Tuning a minibinder against a Flavobacteriales sorting-domain protein

The target was a T9SS type A sorting domain-containing protein from Flavobacteriales, and the sequence used may represent just one domain of it. The binding site was a cluster of loops mixing aromatic side chains, small polar residues and exposed backbone.

Target sequence: MKKLLLSSFLLASTLIFAQTKHTVIIENFSFTPANLLISQGDTVVFDNVQGFHSIDGSQSTYPLNPEGFSNANASAPWTFTHVFNTAGDYDYRCGVHTGSMFGTITVNTSTSVKETTSLSSNSYPNPTTGVIYLSKNKTYTQIEVLNNIGKVVLTKNFPQGNIDVTKLATGTYFMRLYTKEGSTTEKIIVQ

Starting binder, a helical design of 84 residues: MTPEEIAVALKFMREDQKDMMEKDYTIAKKKELVEETIDYLNELINSLLSSPDRNSPETKETVKATLDFMKELREILEELEKQE

Here is the predicted structure of the unmutated complex.
Amino acid sequence: MKKLLLSSFLLASTLIFAQTKHTVIIENFSFTPANLLISQGDTVVFDNVQGFHSIDGSQSTYPLNPEGFSNANASAPWTFTHVFNTAGDYDYRCGVHTGSMFGTITVNTSTSVKETTSLSSNSYPNPTTGVIYLSKNKTYTQIEVLNNIGKVVLTKNFPQGNIDVTKLATGTYFMRLYTKEGSTTEKIIVQ
Amino acid sequence: MTPEEIAVALKFMREDQKDMMEKDYTIAKKKELVEETIDYLNELINSLLSSPDRNSPETKETVKATLDFMKELREILEELEKQE
Repeated sequence: MKKLLLSSFLLASTLIFAQTKHTVIIENFSFTPANLLISQGDTVVFDNVQGFHSIDGSQSTYPLNPEGFSNANASAPWTFTHVFNTAGDYDYRCGVHTGSMFGTITVNTSTSVKETTSLSSNSYPNPTTGVIYLSKNKTYTQIEVLNNIGKVVLTKNFPQGNIDVTKLATGTYFMRLYTKEGSTTEKIIVQ
Repeated sequence: MTPEEIAVALKFMREDQKDMMEKDYTIAKKKELVEETIDYLNELINSLLSSPDRNSPETKETVKATLDFMKELREILEELEKQE
């Protein structure tokens, strides 16, 4: 009986490593989101929907990038896809708008650091005095704010970059952020 | 890039320039974007003139179109400087 359960345990552990895809929209004259947080092994799709642009994350431009990634300057439409296998901080720019169009990608290690730290927050500032800004690295379908007993006290569908919490009393709350891939929960402090 | 690819790129870069002027940007931001475009067009000129095909009618026509666009952009910079 116990030996059969051990075999089932090993099979379940092999199914957890699915990649997540993230999209960065390129248009005149920005990357959206400009600052993206992903897990090691995730894929980023750079999607140029407007204008003449490229991605320059090469190590010749950014020697501290753990990997190089780049494509040629071209007119929309195009996509450029890169799998980020090395954890660390990455900088990139447009190859045309070299002084004005910048982005970052933070690649966290795939499991233990992601679980043990809220340092990679999807929202800021924390504490807040009334407005919370969402990280631009994800498309959120819903936000819930829960009080310290777990009651939902605020819901916003398809938030557009910020959350107004000025009507919440001072205290500790939990914000649940939904994406197409699932949800995460962050502790926030309203002052 | 080939002369033909550059000619298509110039068309799109003109559209980007028009879009930029309509945005609610500071004069300094607009000047920066125009200057970056001029710098890139200089790179395209250097590429065209370094090509084995540099003397072909297509390359010469593309160099002229690129220089004409750069002149237009410099006139825009002068106008933006008057607004500063």

The binder's first helix lay across the target's Asn28, Phe29, Gln50, Gly51, Phe52 and Ser75, while its second reached Phe29, Phe52, Asn73 and the loop from Val96 to Ser100. All structures and binding changes here came from computer prediction, with nothing measured in the lab. Each mutant was built on the parent sequence, meaning the best design so far, and compared with it.

The first mutant, Tyr25→Phe/Leu33→Val, was predicted to be harmless, with essentially no change. Both new side chains, one in the binder's connecting loop and one in its second helix, still touched the target's Phe29. The shorter valine lost the target's His97, but other binder residues gained contacts with Ser100 and the Phe29 backbone, perhaps compensating. The parent sequence stayed as it was.

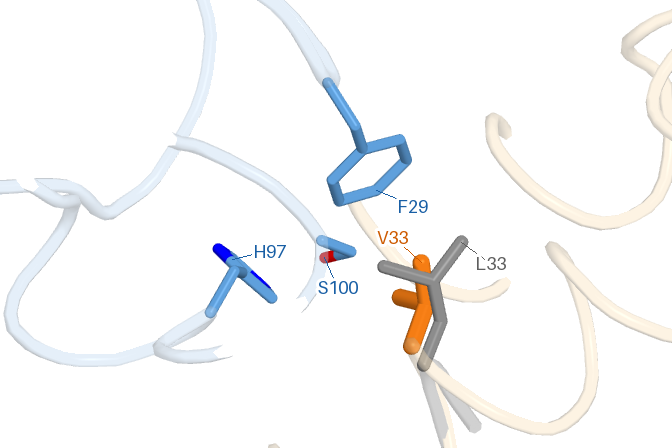
Leu33→Val beside the target's Phe29, His97 and Ser100, with the old side chain in gray, the new one in orange and target residues in blue. The close-ups each come from a single predicted structure, whose polar contacts are dashed; the description keeps to bonds found in a majority of the models.

With Asp19→Thr/Thr37→Leu, predicted affinity fell sharply. Asp19, in the binder's first helix, had hydrogen-bonded to the target's Asn28 and Gln50, while Thr37 in the second only grazed the target's His97. The mutant could not be placed reliably, so its contacts were unknown. Losing a carboxylate well suited to those amide side chains was a plausible cause, though the bulkier leucine may have contributed.

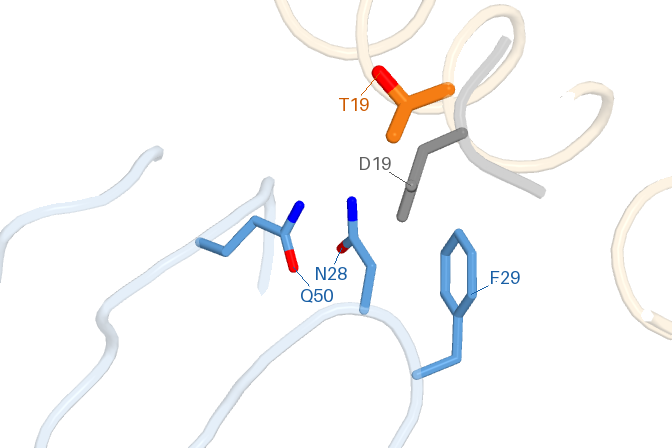
Asp19→Thr with the target's Asn28, Phe29 and Gln50.

Asp16→Leu/Leu33→Phe was predicted to be very harmful. The binder's Asp16 had nestled among the target's Asn28, Phe29 and Gly51, hydrogen-bonding to Asn28 and the backbone of Phe52. A leucine side chain cannot make such bonds, and phenylalanine added bulk where Leu33 had met the target's Phe29 and His97. No dependable complex emerged to show which mattered more.

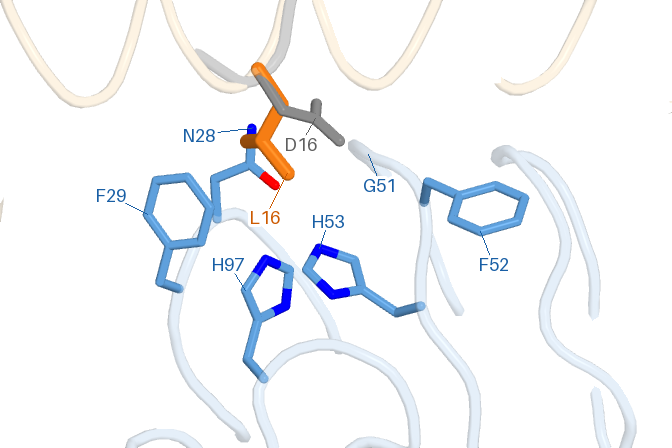
Asp16→Leu, laid onto the earlier design's pose, near the target's Asn28, Phe29, Gly51 and Phe52.

Predicted affinity fell for Phe12→Tyr/Asp19→Ile. In the first helix, tyrosine rested against the target's Ser75 as phenylalanine had. Isoleucine, however, merely brushed the target's Asn28 and Gln50, where aspartate had formed hydrogen bonds. That loss seemed the likelier explanation, although the edits were not tested apart.

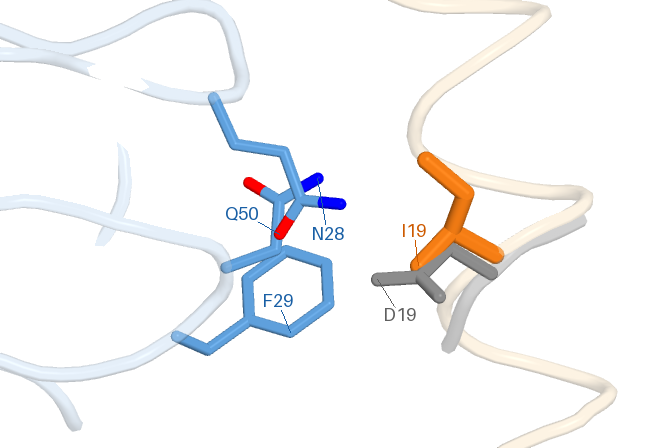
Asp19→Ile with the target's Asn28, Phe29 and Gln50.

Ala9→Leu/Met20→Tyr brought a large fall in predicted affinity. Both positions lay in the binder's first helix, with Ala9 against the target's Phe52 and Met20 against its Phe29. The larger replacements may have crowded these rings, but the mutant's placement was too uncertain to tell.

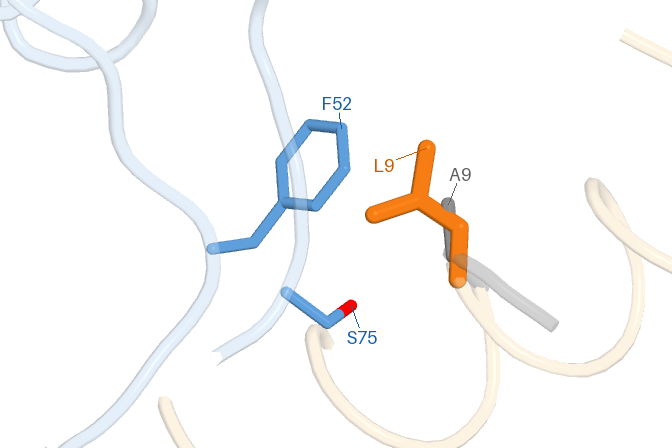
Ala9→Leu, laid onto the earlier design's pose, beside the target's Phe52 and Ser75.

Next came Lys23→Gln/Tyr40→Thr, which was predicted to be strongly harmful. From the binder's loop, Lys23 had touched the target's Asn28 and Phe29 and hydrogen-bonded to the Asn28 backbone. Tyr40, in the second helix, had lain against the target's Phe52, Asn73 and Val96, hydrogen-bonding to Asn73. The mutant had no trustworthy binding position, possibly because both replacements lacked the reach of the originals.

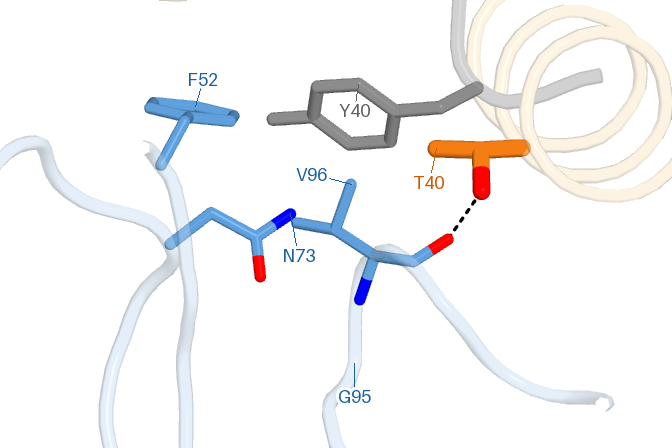
Tyr40→Thr with the target's Phe52, Asn73, Gly95 and Val96.

Predicted affinity rose with Ala7→Gln/Met20→Leu. Position 7 in the first helix had no consistent target contact before or after, and Leu20 took over methionine's place against the target's Phe29. Nearby, the binder's Leu33 gained contact with the target's Ser100, while its Tyr25 lost Phe29. Leucine is less flexible than methionine and may have sat more steadily against the ring, but neither edit could be credited alone. This mutant became the parent sequence.

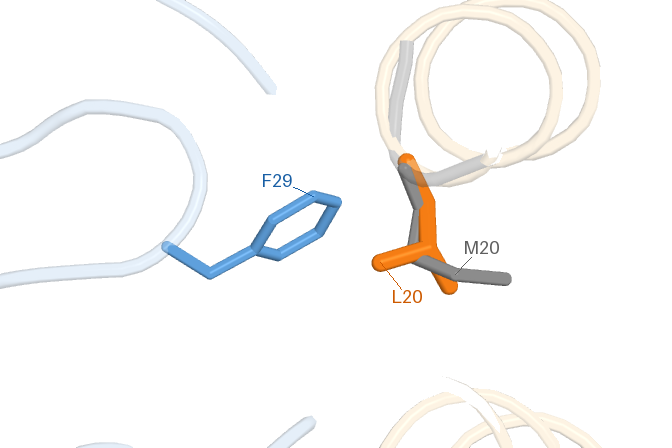
Met20→Leu beside the target's Phe29.

For Asp16→Glu/Glu36→Met, predicted affinity dropped steeply. Glu16 kept the hydrogen bond to the target's Phe52 backbone but exchanged the one to Asn28 for one to His97. In the binder's second helix, Glu36 had hydrogen-bonded to the target's Ser100 side chain and the backbone of Gly99 and Ser100. Methionine touched the same loop without those bonds. Filling the space was apparently no substitute for the original polar pairings.

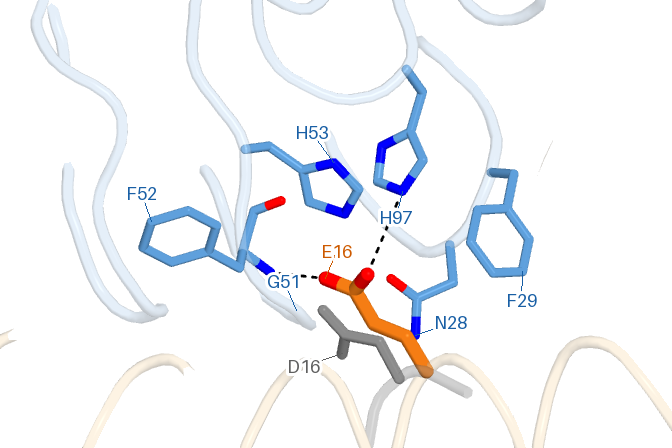
Asp16→Glu among the target's Asn28, Phe29, Gly51, Phe52 and His97.

The mutant Asp19→His/Leu33→Phe was predicted to be very harmful. Histidine preserved the hydrogen bonds to the target's Asn28 and Gln50, and phenylalanine touched its Phe29, His97 and Ser100 just as leucine had. The binder's Lys23 lost some contact with Asn28, but the contacts did little to explain so large a fall. The missing negative charge or the added bulk might have been responsible.

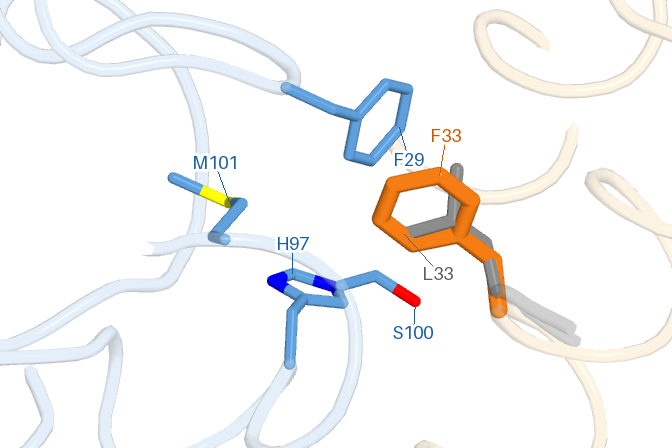
Leu33→Phe with the target's Phe29, His97, Ser100 and Met101.

Ala9→Tyr/Glu36→Ser lowered predicted affinity greatly. Tyr9 still touched the target's Phe52 and added a hydrogen bond to the Asn73 backbone, but the binder's Tyr40 lost its snug fit against both residues. Ser36 retained a hydrogen bond to the target's Ser100 side chain while losing those to the loop's backbone. The new tyrosine may have competed with Tyr40, and serine was probably too short to replace glutamate.

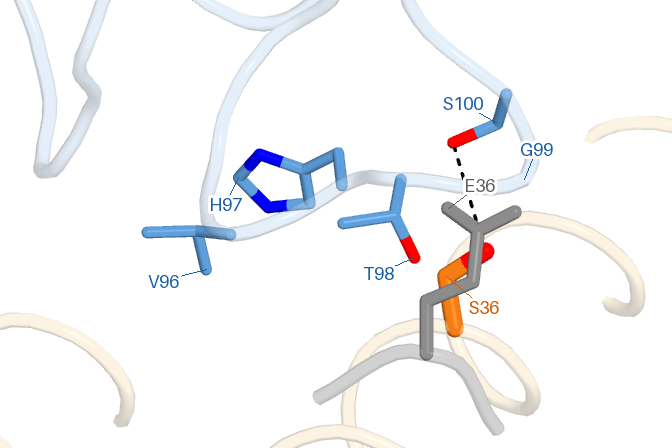
Glu36→Ser beside the target's loop from Val96 to Ser100.

A large fall in predicted affinity followed Lys23→Ser/Thr37→Ser. Ser23 had no lasting contact with the target, whereas lysine had reached the backbone of its Asn28. Position 37 only skimmed the target's His97 either way. New contacts from the binder's Tyr25 and Lys29 evidently did not make up the difference, which suggested that the long lysine mattered.

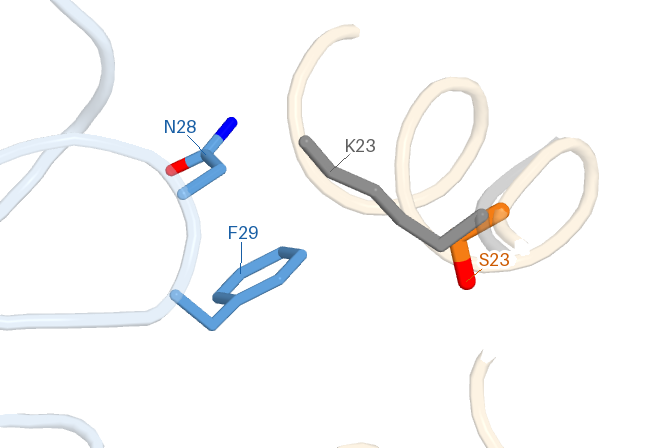
Lys23→Ser with the target's Asn28 and Phe29.

Leu20→Val/Leu33→Ala was predicted to be highly harmful. The two leucines had met the target's Phe29 from separate binder helices, with Leu33 also touching His97 and Ser100. Shrinking both probably left the aromatic ring poorly covered, though there was no reliable complex to inspect.

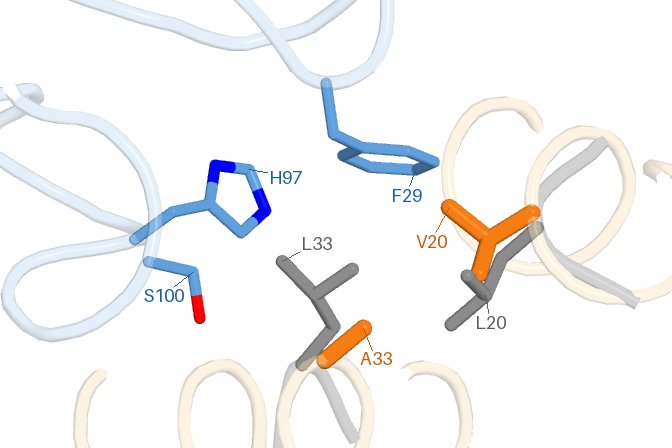
Leu33→Ala and Leu20→Val, laid onto the earlier design's pose, near the target's Phe29, His97 and Ser100.

With Phe12→Leu/Lys23→Gln, predicted affinity fell a long way. The edits replaced the binder's ring against the target's Ser75 and the lysine bonded to the target's Asn28 backbone, and the mutant could not be positioned with confidence. Every replacement of Lys23 had accompanied a large fall, though always alongside another edit.

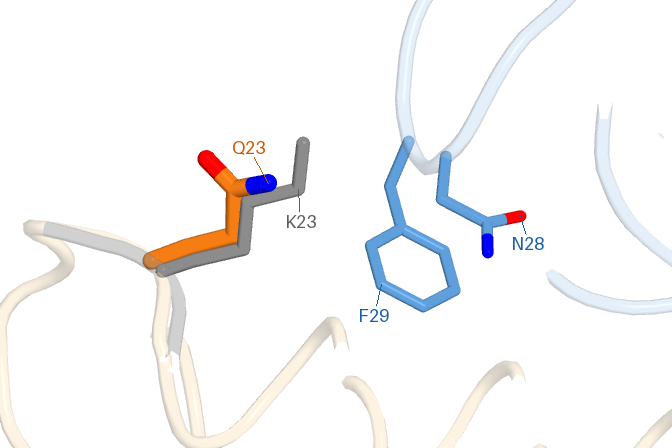
Lys23→Gln with the target's Asn28 and Phe29.

Leu33→Ile/Leu67→Glu was predicted to be helpful. Isoleucine kept contact with the target's Phe29 and Ser100 but gave up His97, and the binder's Tyr25 settled back against Phe29. Position 67, in the third helix, had no steady target contact as either residue. Isoleucine's branching may have suited the space around Phe29, although an indirect effect of the glutamate could not be excluded. Both edits passed into the parent sequence.

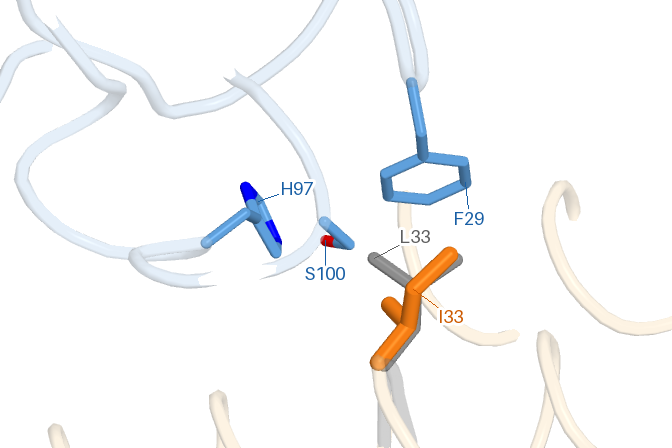
Leu33→Ile beside the target's Phe29, His97 and Ser100.

Predicted affinity fell heavily for Glu32→Lys/Ile33→Arg. In the second helix, Lys32 touched the target's Gly99 as well as the Ser100 that glutamate had met. Arg33 stayed against the target's Phe29 and formed hydrogen bonds to its backbone and to Ser100, while the binder's Tyr25 lost its own bond to that backbone. The new bonds may not have repaid the cost of putting a large, charged group beside the ring, and the charge reversal at position 32 may also have hurt.

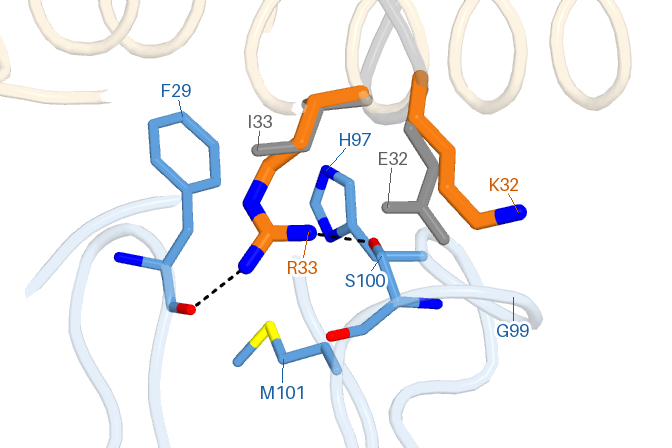
Ile33→Arg and Glu32→Lys with the target's Phe29, His97, Gly99 and Ser100.

The best design overall carried Ala7→Gln/Met20→Leu/Leu33→Ile/Leu67→Glu. Its predicted affinity was far higher than that of the starting binder, and its interface was modelled with confidence.

Final sequence: MTPEEIQVALKFMREDQKDLMEKDYTIAKKKEIVEETIDYLNELINSLLSSPDRNSPETKETVKATEDFMKELREILEELEKQE

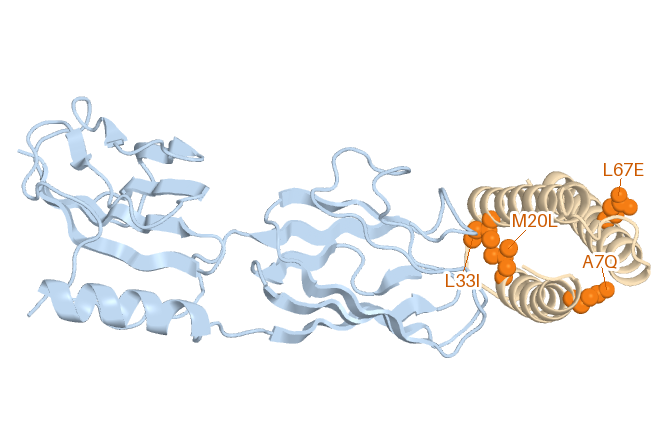
The whole final complex, with the target in pale blue, the binder in pale orange and the side chains that differ from the start as orange spheres.

Because the edits came in pairs, the preferences of single positions remained inferences. Around the target's Phe29, the predictions favored medium-sized aliphatic side chains, Leu20 and Ile33, with an aromatic residue at binder position 25. Around the target's Phe52 and Ser75, they favored keeping the binder's small Ala9 and aromatic Phe12, along with Tyr40, which also bonded to the target's Asn73. The binder's Met13 touched Phe52 too but was never varied.

For the polar parts of the site, the predictions favored Asp16 against the target's Asn28 and Phe52 backbone, Asp19 against Asn28 and Gln50, Lys23 reaching the Asn28 backbone, and Glu36 holding Gly99 and Ser100. They argued against swapping these binder residues for hydrophobic ones or even polar ones of another length, against enlarging position 9, against shrinking positions 20 and 33 together, and against bulky rings or positive charge at those Phe29-facing positions, even when new contacts appeared.